# Nanobody recognition of a nucleotidyltransferase domain protein

The target is a nucleotidyltransferase domain protein from Acididesulfobacillus acetoxydans.

Target sequence: MLAFEAEIADITRQIGERFNPEQVYLFGSCAKGWAHSRSDIDLCIIMPTRDKRVLVRDMLLELNYERDVDIVVYTPEEWSKHSQDPSTFANVIRRTGVKLRG

Starting nanobody, numbered sequentially along the chain: EVQLLESGGGLVQPGGSLRLSCAASGRPISSLWMAWFRQAPGKERELVSEIDRFGNTNYADSVKGRFTISRDNSKNTLYLQMNSLKPEDTAVYYCNALGLRRRSADDYWGQGTLVTVSS

Computed backbone of the complex, before any changes:
């Protein structure tokens, strides 16, 4: 069961509408069912970008959310390469995260 | 709230190596998106390498295979190991930390450390 399900659904909807990523995963304590009142919503966004830092800033400024949100971005090429490699953080997300979109 | 202090720059011959350090204070570097940037005279500042809070690293194509970014959370210090240095690597190298919070993204910059690669 996902902690903060309504909040997560709403921010995922906004991300889809404004940024149209290929995939979105929830990870971290919310995905594992370990969340508590101060837990962040940790999101992994898979989409093309020439500048991940600009993309994350745009998301944080344009989206509406109350809870702290942490965003990691992989390009589709990076995701394809790294999510299959057990030594990578992308692989941890693929194995233990919850796919929200894509 | 975050202060960054670079060290380790200097003069080195082509093919040589240097290790840059960036000591951080104010926040744990494990909670920050850390990076090295560089700026050569008359050129724009460019990203050299970065490491996010989850340990994912990226490198500029020009340094891939020669430079390695790393961090030591217990010393709150970011490193850049630079091998096989070329004259084109001559620049002031800056440590950067990006703190991401609700509706804001705050950059913190060090003062820079000069790396000169010359015969």
């Amino acid at each position: 069961m996902l902690a903060f399900e309504a909040e997560i659904a709403d921010i995922t909807r906004q991300i889809g509408e404004r940024f149209n990523p290929e995939q979105v995963y929830l990870f971290g304590s919310c995905a594992k069912g370990w969340a508590h009142s101060r837990s962040d919503i940790d999101l992994c966004i898979i989409m093309p970008t020439r500048d991940k830092r600009v993309l994350v800033r745009d998301m944080l400024l344009e989206l509406n959310y109350e809870r702290d949100v942490d965003i990691v971005v992989y390009t589709p090429e990076e995701w394809s390469k790294h999510s299959q490699d057990p030594s990578t953080f992308a692989n941890v997300i693929r194995r233990t995260g919850v796919k929200l979109r894509g | 709230e975050v202060q960054l202090l670079e060290s380790g720059g200097g003069l080195v011959q082509p093919g040589g190596s240097l290790r840059l350090s960036c000591a951080a204070s104010g926040r744990p570097i494990s909670s920050l998106w850390m990076a090295w940037f560089r700026q050569a005279p008359g050129k724009e500042r460019e990203l050299v390498s970065e490491i996010d809070r989850f340990g994912n690293t990226n490198y500029a194509d020009s340094v891939k295979g020669r430079f390695t970014i790393s961090r030591d959370n217990s010393k709150n210090t970011l490193y850049l190991q630079m091998n096989s240095l070329k004259p084109e690597d001559t620049a002031v190298y800056y440590c950067n930390a990006l703190g991401l919070r609700r509706r804001s993204a705050d950059d913190y910059w060090g003062q820079g450390t000069l790396v000169t690669v010359s015969s």

No experiment stands behind the structures or binding outcomes here; all are computed predictions.

## Leu98Ile and Leu100Phe

In the binder's CDR3, Leu98 rests against target Arg53, and Leu100 against target Val56 and Leu60. With isoleucine and phenylalanine in their places, the variant is predicted to bind far less strongly than the starting design. No reliable pose emerges to show which change is responsible, and the starting sequence remains the working design.

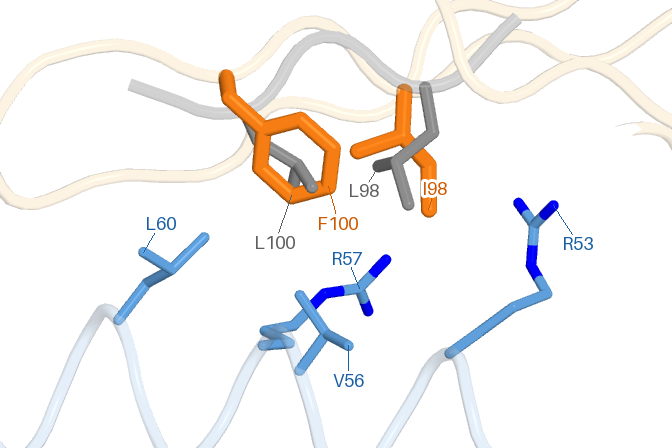
Leu98Ile and Leu100Phe near target Arg53, Val56, Arg57 and Leu60, with old side chains gray, new ones orange and target residues blue. These views use one predicted model apiece and draw its polar contacts as dashes; the text counts only contacts that most of the models share.

## Leu98Ile

Here only Leu98, the neighbor of target Arg53, becomes isoleucine. Predicted binding trails far behind the working design, and the complex is poorly defined. Moving the side chain's branch closer to the backbone may be awkward in this version of the loop. Leucine stays.

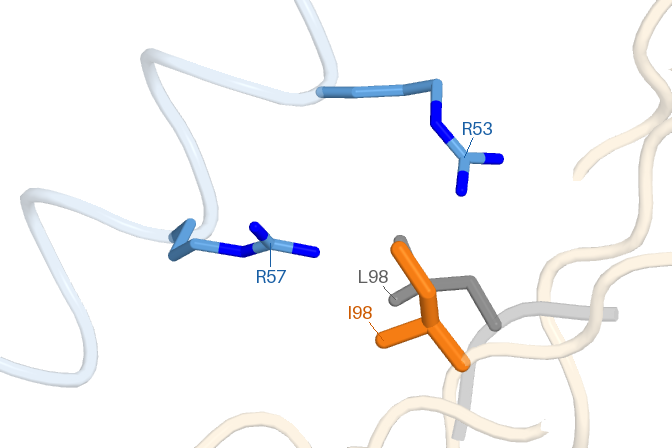
Leu98Ile beside target Arg53 and Arg57.

## Phe54Gly

Phe54 in CDR2 lies against target Phe27, Asp70, Val72 and Phe89. After Phe54Gly, the binder is expected to show a large loss in affinity. It finds no dependable placement, probably because glycine leaves this mostly hydrophobic patch uncovered. The change is dropped.

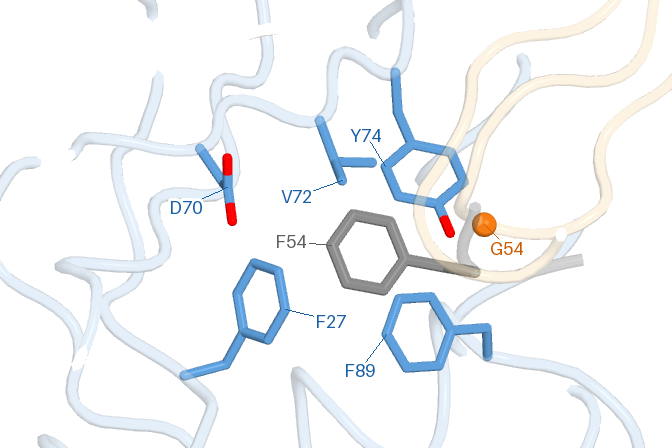
Phe54Gly with target Phe27, Asp70, Val72, Tyr74 and Phe89.

## Arg53Lys and Arg103His

The binder's own Arg53, in CDR2, forms salt bridges with target Asp40 and Asp70. Its Arg103, in CDR3, hydrogen-bonds to target Asn64 and, through its backbone, to Tyr65. Were the binder to take on Arg53Lys and Arg103His, the predicted result would be improved binding.

Lys53 keeps only the Asp70 bridge. His103 gives up Asn64 but retains the backbone bond, bonds to the main chain of Tyr65 and lies against that residue. This closer fit may help, although the two changes cannot be credited separately. Both enter the working design.

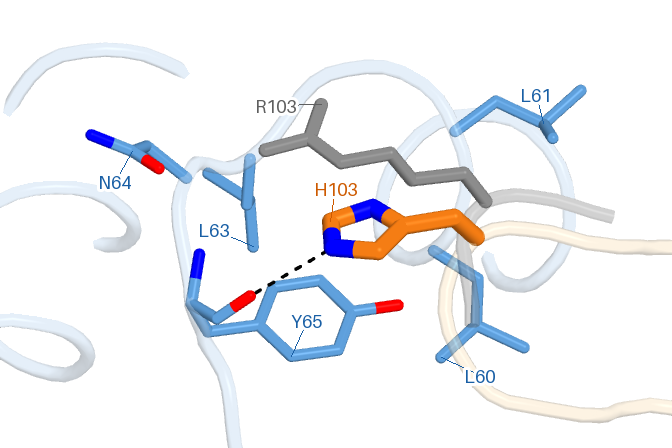
Arg103His near target Leu60, Leu61, Leu63, Asn64 and Tyr65.

## Phe54Ser and Leu98Asn

Binder Phe54 covers target Phe27, Val72 and Phe89, while Leu98 leans on target Arg53. Once they become serine and asparagine, the binder is expected to grip the target far more loosely. No trustworthy pose results. Both changes trade nonpolar surface for a smaller polar group, so either could cost packing, and neither is kept.

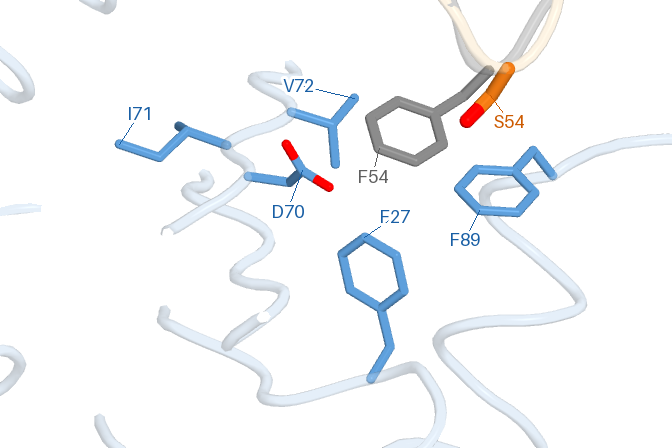
Phe54Ser, laid onto the earlier pose, with target Phe27, Asp70, Ile71, Val72 and Phe89.

## Phe54Asn and Ala105Val

Asparagine replaces the Phe54 ring on the same patch, and valine replaces CDR3's Ala105, which touches target Arg57. The pair greatly destabilizes the predicted complex, leaving its geometry uncertain. Losing the ring could be enough, as with glycine, so valine's effect is unknown. The working design stands.

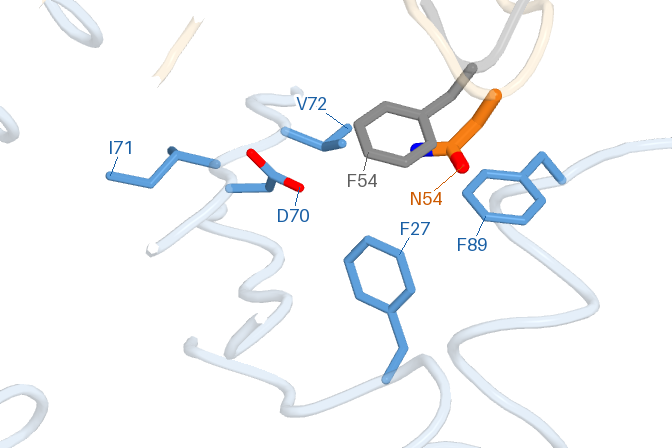
Phe54Asn with target Phe27, Asp70, Ile71, Val72 and Phe89.

## Leu98Ile with Lys53 and His103 in place

Leu98, still against target Arg53, becomes isoleucine in the updated binder. This variant is predicted to bind far less strongly than the working design, again without a credible pose. Lys53 and His103 are apparently not enough to accommodate the change, and it is set aside.

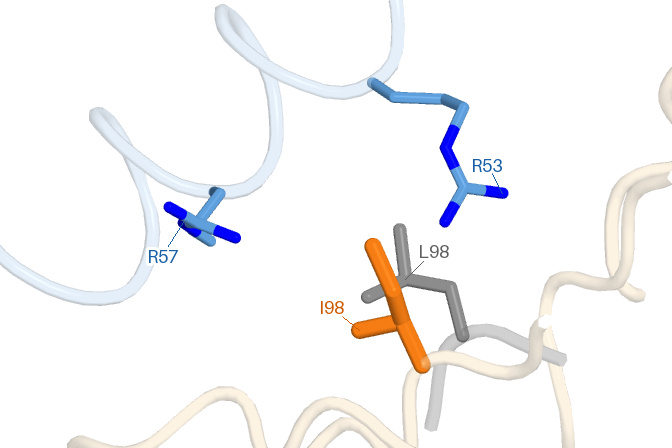
Leu98Ile next to target Arg53 and Arg57.

## Ser104Gly

Ser104 in CDR3 only grazes target Leu60 and Leu61. Predicted binding by the Ser104Gly variant surpasses that of the working design.

Glycine is just as marginal a contact, but its neighbors shift. Binder Arg102 now packs against target Arg67 and Asp68 instead of Glu66, and binder Asp107 loses its salt bridge to target Arg53. Glycine's backbone freedom may let the loop settle more comfortably. It is carried forward.

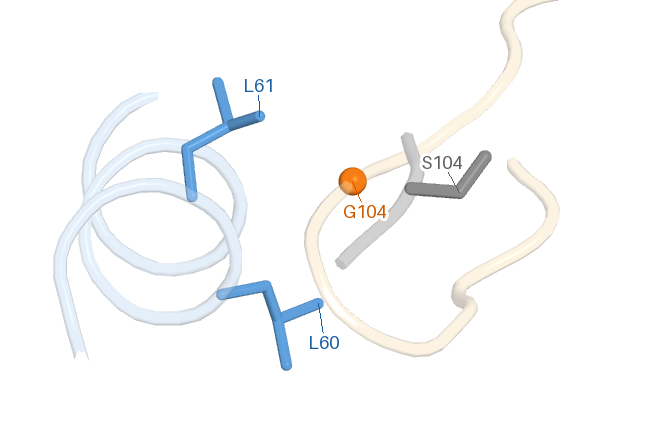
Ser104Gly beside target Leu60 and Leu61.

## Ile29Val and Phe54Trp

Ile29 in CDR1 has no lasting contact with the target, whereas Phe54 now meets target Phe27, Asp70 and Phe89. After Ile29Val and Phe54Trp, the binder is expected to gain affinity over the working design.

Trp54 holds those contacts and also reaches target Ile71 and Val72, while Val29 stays out of the interface. The broader ring is the likelier cause, though it is not tested alone. Both changes are adopted.

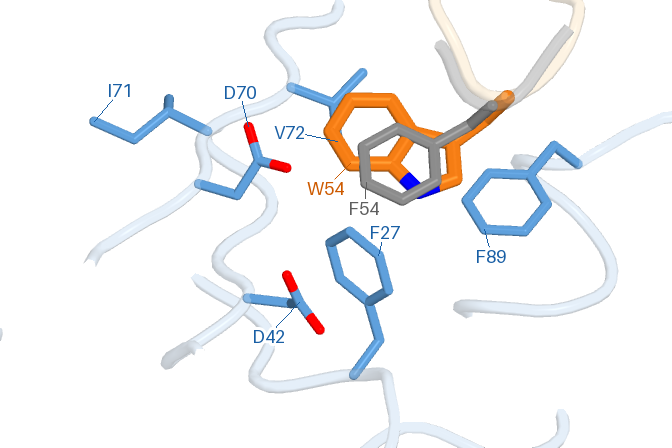
Phe54Trp among target Phe27, Asp42, Asp70, Ile71, Val72 and Phe89.

## Leu100Phe and Gly104Ser

Binder Leu100 sits on target Val56 and Leu60, and Gly104 skims Leu60, Leu61 and Tyr65. Were they to become phenylalanine and serine, the predicted result would be a large loss of binding.

Phe100 reaches only the residues that leucine did. Binder Ala105 loses a backbone hydrogen bond to target Arg57, while the Arg102 contact with target Glu66 and the Asp107 bridge to target Arg53 return. Since glycine was favored over serine earlier, the reversal probably contributes. Neither change is retained.

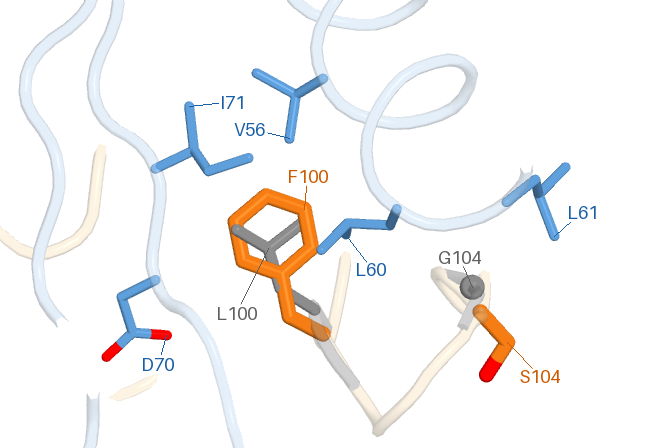
Leu100Phe and Gly104Ser with target Val56, Leu60, Leu61, Asp70 and Ile71.

## Ala35Tyr and Leu100Gly

Ala35 in CDR1 just brushes target Arg53, and Leu100 covers target Val56 and Leu60. Once Ala35Tyr and Leu100Gly are made, the modelled grip is far looser, with no convincing pose. Tyrosine may crowd the target's arginine, and glycine removes a hydrophobic contact with the helix. Both are discarded.

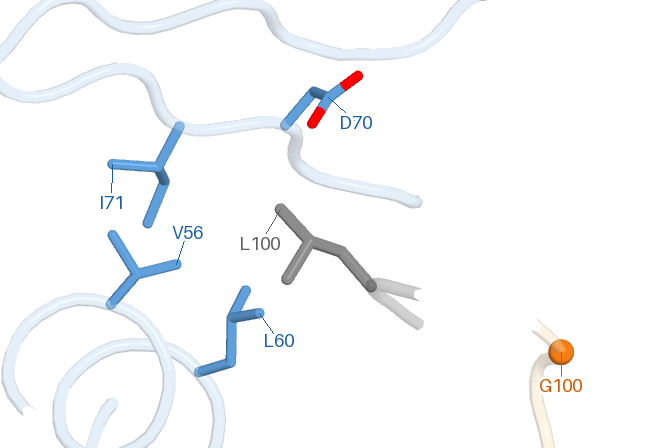
Leu100Gly, laid onto the earlier pose, with target Val56, Leu60, Asp70 and Ile71.

## Ala35Asn and Glu50Tyr

Both binder residues face target Arg53, Ala35 touching it lightly and Glu50 of CDR2 forming a salt bridge. Asparagine and tyrosine at these sites strongly destabilize the predicted complex, and no clear arrangement emerges. Removing a countercharge while adding bulk around the arginine is a plausible cause. The working design is unchanged.

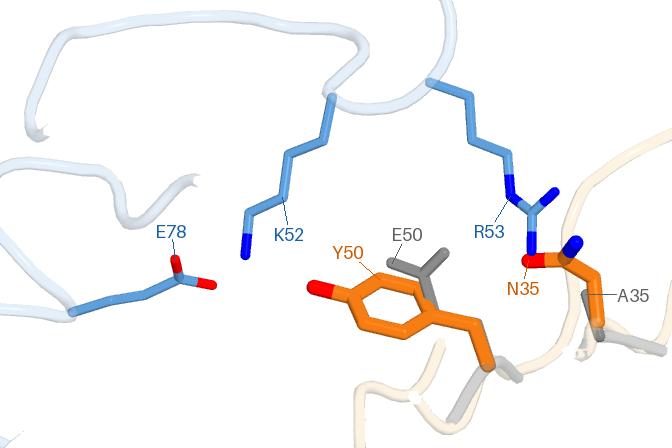
Ala35Asn and Glu50Tyr, laid onto the earlier pose, near target Lys52, Arg53 and Glu78.

## Gly104Thr and Asp106Glu

In CDR3, Gly104 lies at the edge of target Leu60, Leu61 and Tyr65, and Asp106 has no steady partner. The variant with threonine and glutamate is predicted to bind less strongly than the working design.

Thr104 grazes only the two leucines, Glu106 stays unengaged, and binder Arg102 no longer packs against target Tyr65. A branched side chain at 104 may restrict the loop. The pair is not kept.

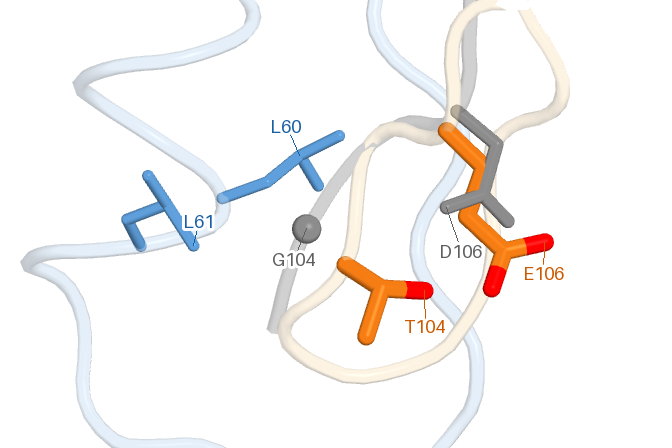
Gly104Thr and Asp106Glu, with target Leu60 and Leu61.

## Leu98Gln and His103Tyr

Binder Leu98 contacts target Arg53, and His103 both packs against and hydrogen-bonds to target Tyr65. Predicted binding by the variant with Gln98 and Tyr103 falls far behind the working design.

Gln98 keeps the packing and adds a hydrogen bond to target Arg53, but Tyr103 loses all steady contact. Binder Arg102 trades its salt bridge with target Asp68 for a bond to the Tyr65 backbone, Arg101 pairs with target Asp70, and Ala105 loses its bond to target Arg57. The new polar contacts apparently do not repay the loop's rearrangement, and both changes are dropped.

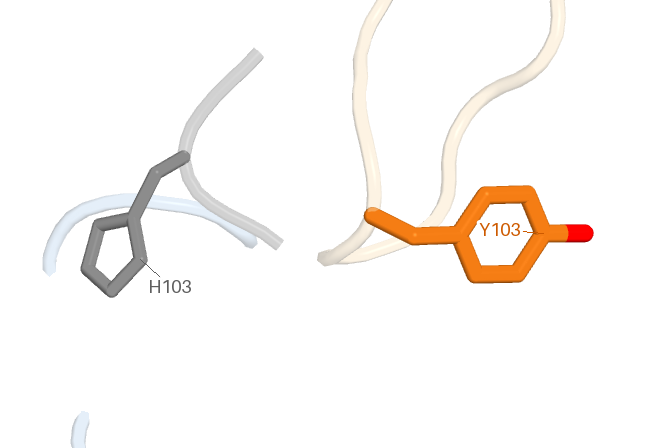
His103Tyr, with the old binder laid onto the new pose and no target residue close enough to draw.

## Trp54Asn

Binder Trp54 spans target Phe27, Asp70, Ile71, Val72 and Phe89. After Trp54Asn, the binder is expected to suffer a large loss in affinity. No stable placement is found, and this single change supports the inference that the patch needs a large ring. Tryptophan stays.

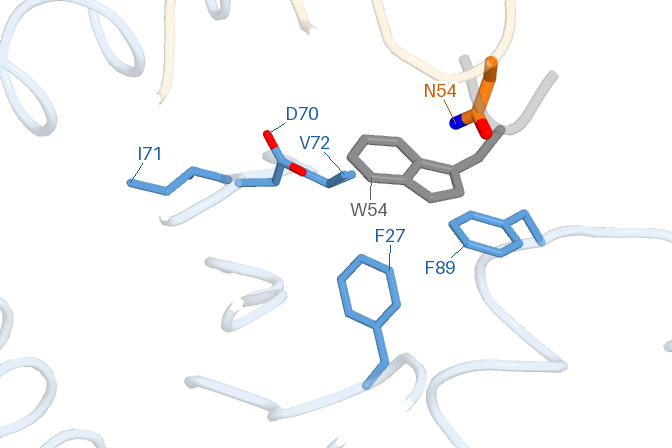
Trp54Asn with target Phe27, Asp70, Ile71, Val72 and Phe89.

## Lys53Arg and Gly104Lys

Binder Lys53 lies against target Asp70 and pairs with its charge, while Gly104 skirts target Leu60, Leu61 and Tyr65. Were the binder to take on Lys53Arg and Gly104Lys, predicted binding would weaken.

The restored arginine keeps the salt bridge without the packing, and Lys104 brushes only Leu61. Binder His103 gains a bond to the backbone of target Leu60, but Ala105 loses its bond to target Arg57. Giving up glycine may again be costly, although the arginine could share the blame. Neither is adopted.

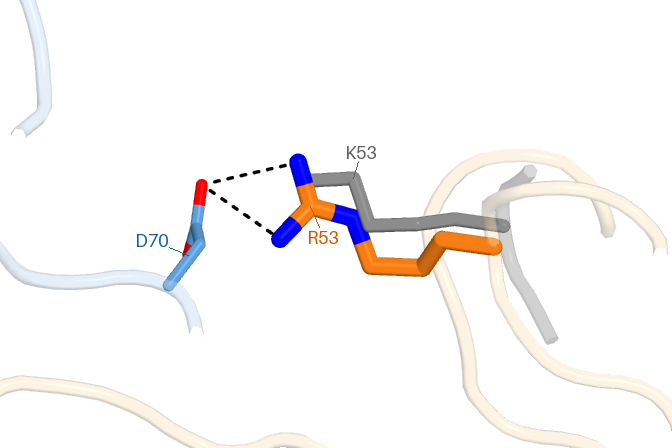
Lys53Arg beside target Asp70.

## Leu98Ile and Leu100Phe with Trp54 and Gly104 in place

Binder Leu98 still rests on target Arg53, and Leu100 on target Val56 and Leu60. Once Leu98Ile and Leu100Phe are made here, the binder is predicted to grip more tightly than the working design.

Ile98 keeps its contact, and Phe100 spreads across target Arg53, Val56, Arg57 and Leu60. Framework Phe37 comes against target Arg53, though binder Ala105 loses its bond to target Arg57. The same pair fared badly in the starting design, so its value depends on context. Perhaps Gly104 lets the loop seat the ring while Trp54 steadies the complex, but no variant isolates this. Both changes are kept.

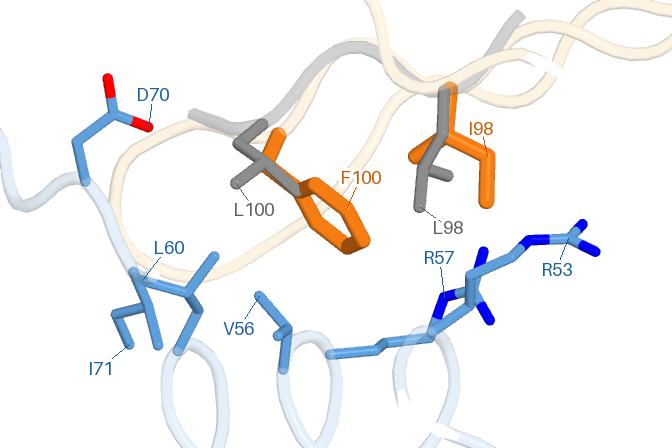
Leu98Ile and Leu100Phe with target Arg53, Val56, Arg57, Leu60, Asp70 and Ile71.

## What the target favors

This last variant is the best overall, with a well-defined modelled interface and far stronger predicted binding than the start. It carries Ile29Val, Arg53Lys, Phe54Trp, Leu98Ile, Leu100Phe, Arg103His and Ser104Gly.

Final sequence: EVQLLESGGGLVQPGGSLRLSCAASGRPVSSLWMAWFRQAPGKERELVSEIDKWGNTNYADSVKGRFTISRDNSKNTLYLQMNSLKPEDTAVYYCNAIGFRRHGADDYWGQGTLVTVSS

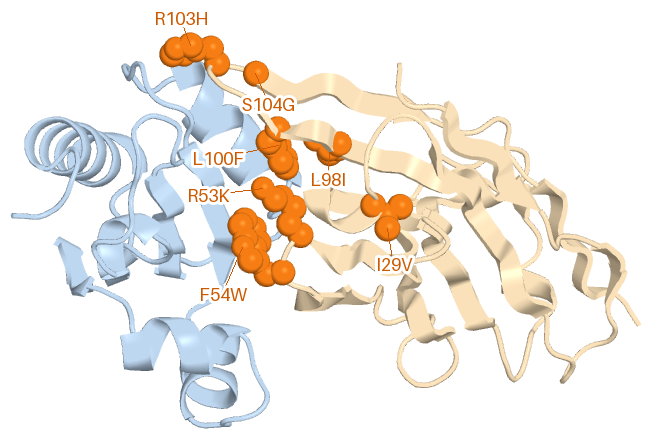
The final complex, with the target pale blue, the binder pale orange and side chains that differ from the start as orange spheres.

The predictions favor a large aromatic residue at binder position 54, covering target Phe27, Ile71, Val72 and Phe89. Beside it, binder Lys53 supplies a positive charge for target Asp70, and Asn56 hydrogen-bonds to target Tyr74.

Along the target helix bearing Arg53, Val56, Arg57 and Leu60, they favor nonpolar packing from binder Trp33, Phe37, Ile98 and Phe100. Binder Asn96 hydrogen-bonds to target Arg53, and Asp107 balances the charge of target Arg57. At the target's loop, binder Arg102 pairs with Asp68 and His103 holds Tyr65, with glycine preferred at 104.

The predictions disfavor small or polar residues at binder position 54. Variants that enlarge 35, replace Glu50, make 98 polar, strip the side chain from 100 or put tyrosine at 103 also fare poorly, though each carries a second change. Ile98 and Phe100 are favored only as a pair, and only with the other retained changes in place.